# Minibinder interface with serine acetyltransferase

Target, serine acetyltransferase: MINIDPATLWQIIRAEAEHEAQARPAMQRYFDAYVQRHETFGEAFAALLAADLMRSDATLPDMAAEFSTVIKQTGSDTSAAADVHKIASSNPACPNVLTAFLSFRGIHAIQSHRIAHAHWLAGEKTFAVLLQNWCAKSYNVDIHPAARIGKGLFVDHAMGIVIGETAVVEDEVSMWHGVTLGSTFAEAGDRHPKVRRGATLAAHAIVLGNIEIGEGAVIAAGSVVRTSIPAGMVAAGVPAKIIKAVSGTYAAITAPSSLDR

Starting minibinder: MTREELDELVSRFLATDDKRELYALGQEAAGLSPDDARYVAKRLARRAREAPSAAERKRIDNSLAWFAASLPTRLMFRIYAEIDQ

All structures and binding outcomes below were predicted by computer, and none was measured.

## Where helices 4 and 5 meet the target

Trial 1 introduced A69M and A81D into the starting design, and computed binding went down. A69, on binder helix 4, had sat against target A15 and E16, while A81 on helix 5 had only grazed target I2. The variant could not be placed reliably on the target. Methionine may have been too long for a spot where alanine let two helices lie close, but the aspartate could also have contributed. The starting design remained the incumbent, the best design so far.

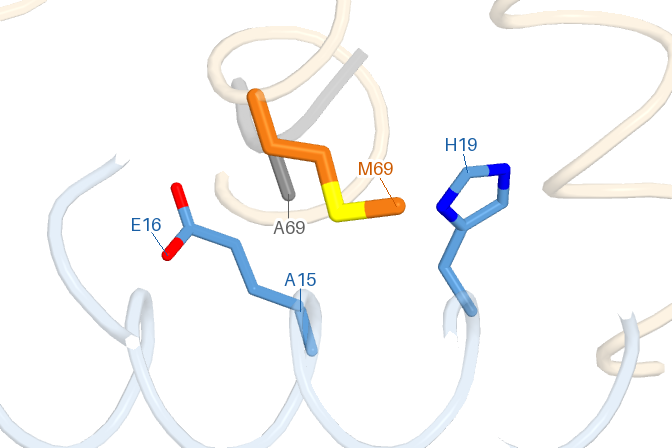
Binder swap A69M beside target A15, E16 and H19, with the old side chain in gray, the new one in orange and target residues in blue. The close-ups each come from a single predicted structure, whose polar contacts are dashed; the text goes by what most predictions agree on, which may be fewer bonds.

Trial 2 combined W66R with F77Y and scored far below the incumbent in silico. W66, on binder helix 4, had rested against target E18 and H19. F77, on helix 5, had occupied a largely nonpolar pocket lined by target I4, L9, H85, A88, S89 and V97. No dependable model of the new complex emerged. Burying a tyrosine hydroxyl without a partner is costly, and arginine gives up tryptophan's broad ring, so either swap could have been responsible. Neither was kept.

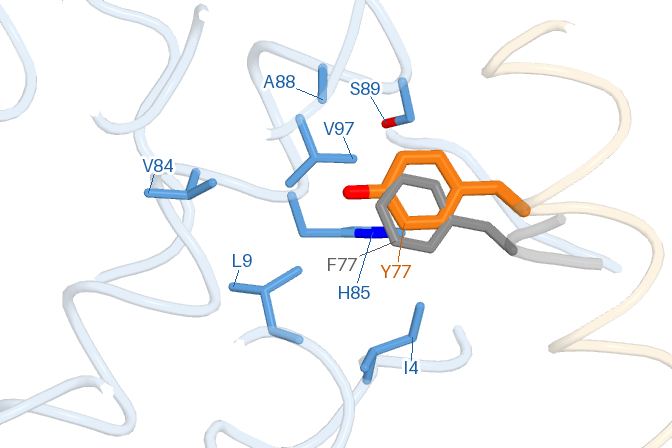
Binder swap F77Y among target I4, L9, V84, H85, A88, S89 and V97.

In trial 3, D61R and A81E together were predicted to strengthen binding. On binder helix 4, D61 had just reached target Q11, and the longer arginine brushed both T8 and Q11. E81 made no consistent contact in place of alanine's faint one with target I2. Such light contacts do not explain the gain. Removing a negative charge near a target helix that carries several glutamates may have helped, though neither swap was tested alone. Both were carried forward in the new incumbent.

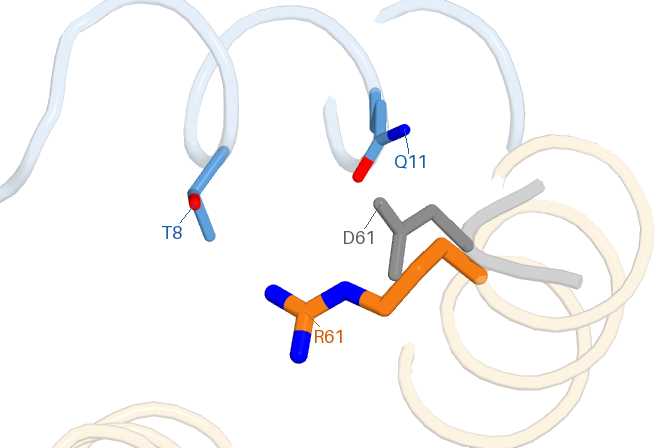
Binder swap D61R next to target T8 and Q11.

With the single swap R78M, trial 4 underperformed in silico. R78, on binder helix 5, had made only glancing contact with target D260, and methionine had no lasting partner. Binder R74 gained a hydrogen bond to the backbone of target S257, but that did not offset the change. The positive charge at 78 may have offered a loose attraction to the aspartate, which can act without close packing. Arginine was retained.

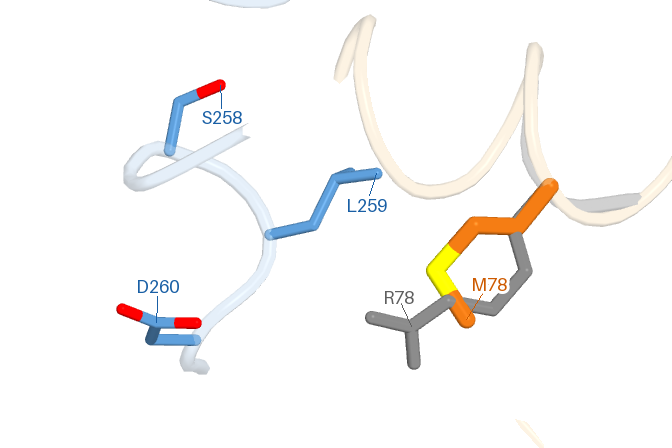
Binder swap R78M near target S258, L259 and D260.

## Around target E18, H19 and Q22

Trial 5 made one swap, W66H, and computed binding went up sharply. The binder's tryptophan had lain against target A15, E18 and H19. Histidine kept the packing with A15 and E18 and formed a hydrogen bond to H19. A smaller ring that can donate or accept a hydrogen bond probably suited this partly polar surface better than a bulky indole. The gain came even though binder K19 lost its salt bridge to target E18, suggesting that the bridge was dispensable. H66 became part of the incumbent.

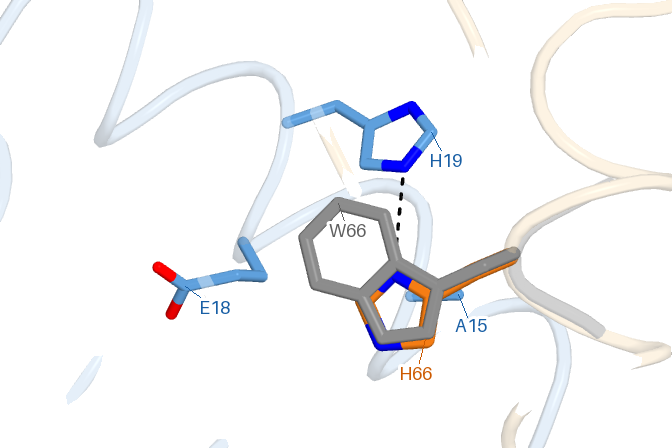
Binder swap W66H against target A15, E18 and H19.

The pair G26A and D84G, in trial 6, outperformed the incumbent in silico. On binder helix 2, G26 had lacked a regular partner, and alanine's methyl group just reached target H19. In the binder's terminal loop, D84 had skimmed target T8, a contact that glycine gave up. Hydrogen bonds also appeared between binder K19 and target Q22, involving backbone, and between binder R61 and target T8. Alanine may have steadied the helix, or glycine may have let the tail settle differently. The two effects could not be separated, and both swaps were kept.

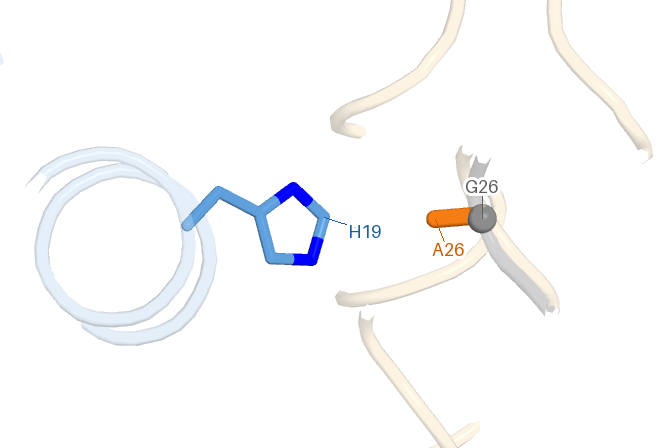
Binder swap G26A beside target H19.

## The helix 5 pocket and the interface rim

Trial 7 paired F77W with Q85T and was predicted to weaken binding greatly. The binder's tryptophan still met target L9, H85, S89 and V97 and newly reached I12, but it lost phenylalanine's contacts with I4 and A88. At the binder's end, Q85 had nestled against target M1 and I4 and hydrogen-bonded to the backbone of N3 and D5, whereas threonine only leaned on target T8. Binder T73 gained a hydrogen bond to the backbone of target P95. An oversized ring and the loss of glutamine's long polar reach were both plausible causes, and the pair was dropped.

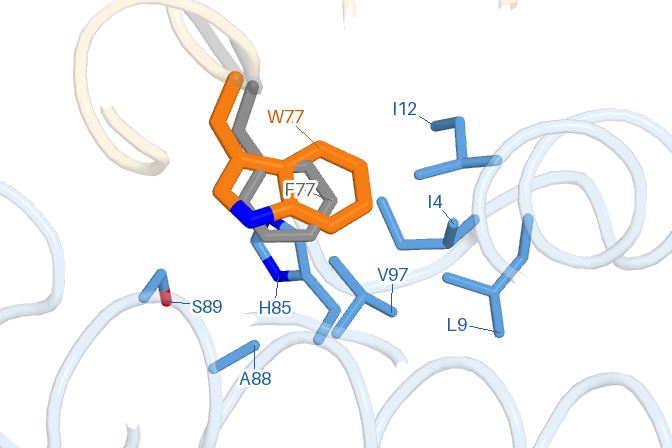
Binder swap F77W among target I4, L9, I12, H85, A88, S89 and V97.

R20N, in trial 8, was predicted to be harmless but no real help. On binder helix 2, arginine had been at the edge of contact with target Q22, and asparagine made a hydrogen bond to it. An exposed hydrogen bond often does little more than replace one with water, which may be why the outcome hardly moved. The incumbent kept R20.

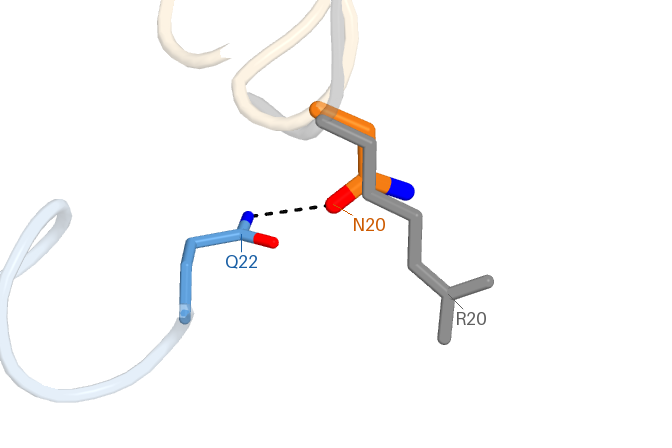
Binder swap R20N next to target Q22.

Trial 9 brought in A26N and T73K, and computed binding went down. Binder N26 pressed more fully against target H19 than alanine had, and binder H66 also gained packing there. On helix 5, K73 kept threonine's contact with target A88 and added hydrogen bonds to the backbone of A88, N91 and C94. However, binder R74 lost its hydrogen bond to the backbone of target S89, and binder F77 lost touch with target I4 and L9. The new contacts seem to have come at the expense of helix 5's seating, though which swap disturbed it was unclear. Both were discarded.

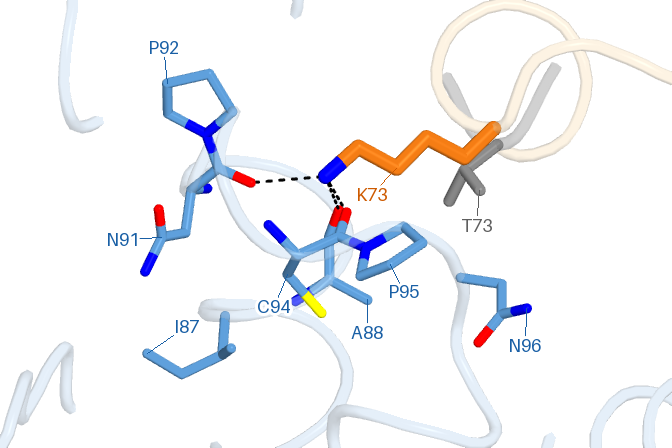
Binder swap T73K near target I87, A88, N91, P92, C94, P95 and N96.

T73V alone, in trial 10, left computed binding about where it was. The binder's valine rested on target A88 just as threonine had. The two side chains have nearly the same branched shape, so the result suggested that this position supplied compact packing and had little need of a hydroxyl. T73 stayed.

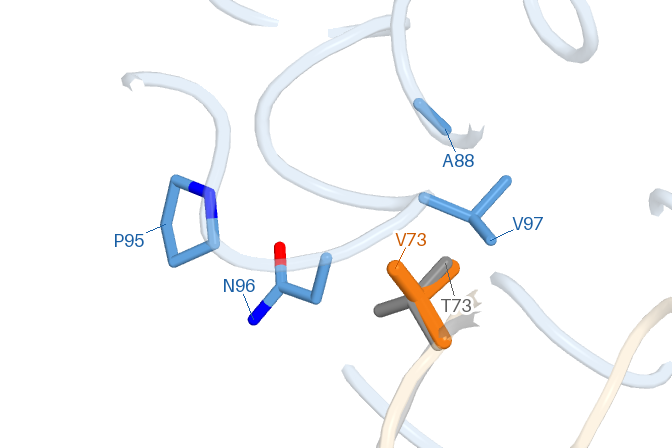
Binder swap T73V beside target A88, P95, N96 and V97.

Trial 11, with R20G and F77K, was predicted to be very harmful. Binder R20 had only skirted target Q22, while F77 had filled the pocket between target I4, L9, H85, A88, S89 and V97. The variant's position on the target was too uncertain to read new contacts. A charged lysine in that nonpolar site was the likelier problem, since position 20 had tolerated asparagine, but glycine could also have loosened helix 2. The incumbent was unchanged.

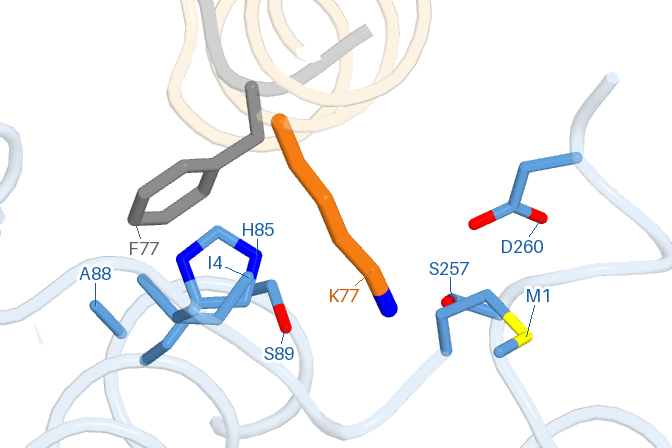
Binder swap F77K with target M1, I4, H85, A88, S89, S257 and D260.

## Near target S89 and H19

In trial 12, A26E and R74Y together scored far below the incumbent for predicted binding. R74, on binder helix 5, had hydrogen-bonded to the backbone of target S89, and tyrosine found no stable contact. Binder E26 both packed against and hydrogen-bonded to target H19. Binder K19 regained its salt bridge with target E18, and binder Y23 reached target A23. Meanwhile, the hydrogen bonds from binder K19, R61 and H66 to target Q22, T8 and H19, respectively, disappeared. Glutamate may have competed with H66 for the target's histidine while helix 5 lost a tether. Neither swap was adopted.

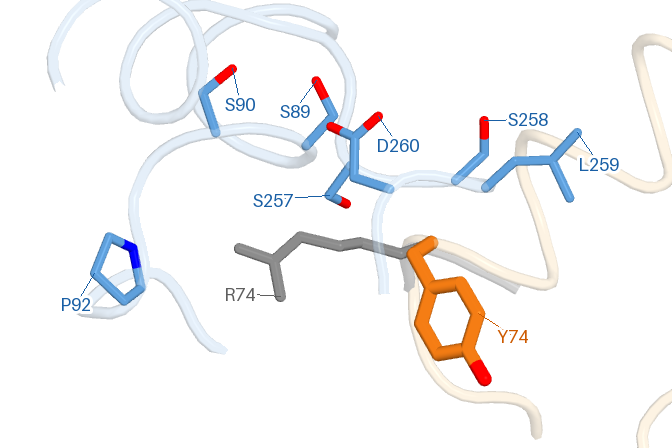
Binder swap R74Y near target S89, S90, P92, S257, S258, L259 and D260.

Trial 13 combined R61Y with R74Y and underperformed in silico. Binder Y61 merely brushed target Q11, in place of arginine's hydrogen bond to T8. Y74 again failed to engage the target, so the bond to the S89 backbone was lost. Binder Q85 picked up a hydrogen bond to target T8, which did not make up the difference. Rigid rings probably could not reproduce the flexible reach of the arginines, and both arginines were retained.

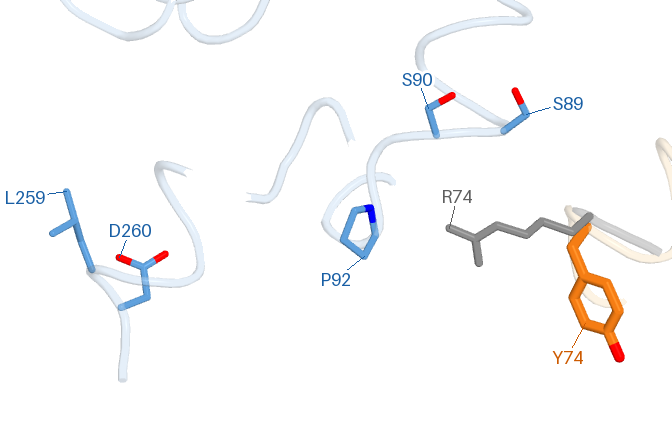
Binder swap R74Y with target S89, S90, P92, L259 and D260.

Computed binding went down steeply in trial 14, which carried H66W and R74E. The binder's restored tryptophan lay against target E18, H19 and Q22, with a backbone hydrogen bond to H19, but lacked histidine's contact with A15. E74 had no persistent partner, as expected of a carboxylate that cannot donate a hydrogen bond to a backbone carbonyl. Binder K19 traded its bond to target Q22 for the E18 salt bridge, binder A69 gained contact with target H19, and binder R61 let go of target T8. Trial 5 had already favored histidine over tryptophan, so glutamate's share of the decline was uncertain. The pair was set aside.

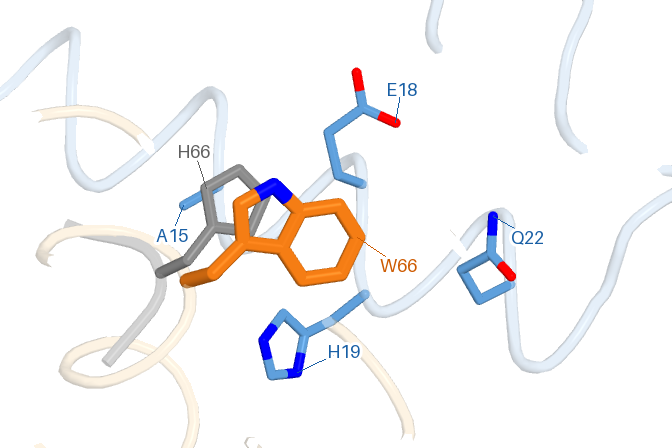
Binder swap H66W against target A15, E18, H19 and Q22.

Trial 15 introduced A26F and R78F, which were predicted to weaken binding by a wide margin. Binder F26 lay against target H19, while F78 lost arginine's slight contact with target S257 and found no other. Binder H66 added a hydrogen bond to target E18 and packing with H19, but binder A69 came away from target A15 and E16. The ring at 26 may have wedged the helices apart, and removing R78 had already been unfavorable in trial 4. Neither swap was carried forward.

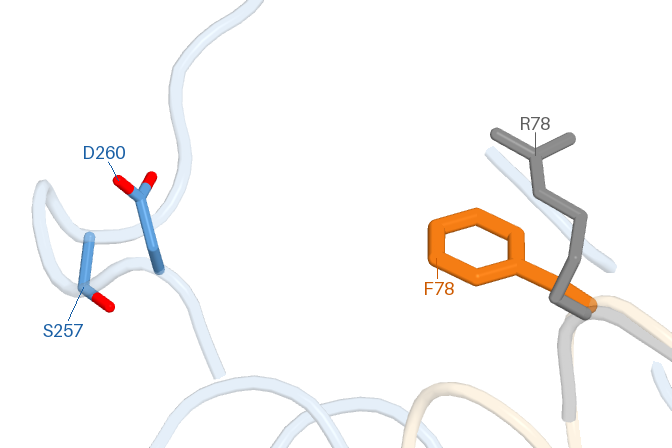
Binder swap R78F near target S257 and D260.

## The final design and what the target favors

The best design was the incumbent from trial 6, carrying G26A, D61R, W66H, A81E and D84G. It scored far above the starting design in silico, and its interface was modelled with confidence.

Final minibinder: MTREELDELVSRFLATDDKRELYALAQEAAGLSPDDARYVAKRLARRAREAPSAAERKRIRNSLAHFAASLPTRLMFRIYEEIGQ

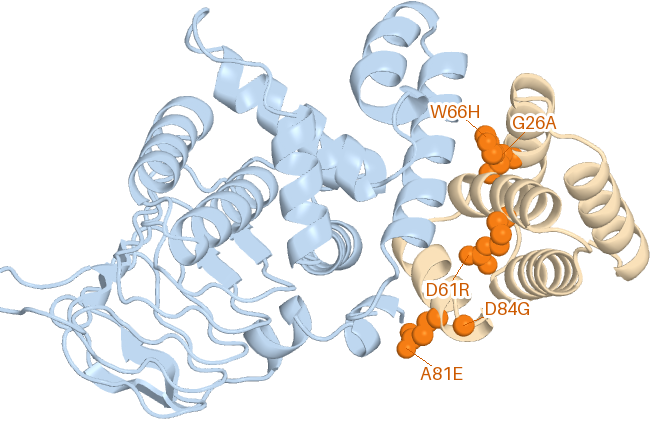
The whole final complex, with the target in pale blue, the binder in pale orange and side chains that differ from the start as orange spheres.

The predictions favor a nonpolar center on binder helix 5, with F77 in the pocket formed by target I4, L9, H85, A88, S89 and V97. Beside it, binder M76 and Y80 covered target I12. Designs with tyrosine, tryptophan or lysine at 77 all fared far worse, although each carried a second swap. Binder position 73 accepted either threonine or valine against target A88.

Along the target helix from T8 to Q22, the clearest predicted preference is a small polar ring, histidine, at binder position 66. Binder Y23 lay against target H19 and Q22, while A65 and A69 allowed a close approach to target Q11, A15 and E16. Alanine also appears preferable at binder position 26, where larger residues added contact with target H19 but occurred only in poorer double variants.

At the edges, the predictions favor long polar side chains: binder R61 toward target T8, R74 toward the S89 backbone, and Q85 along the target's N-terminus, where E81 also met M1. Evidence for these came from paired swaps, while a single swap supported keeping binder R78 despite its faint contact. The changes to avoid, by these predictions, are bulk where the helices lie close, polar groups in the F77 pocket, and extra hydrogen bonds that come at the cost of central packing.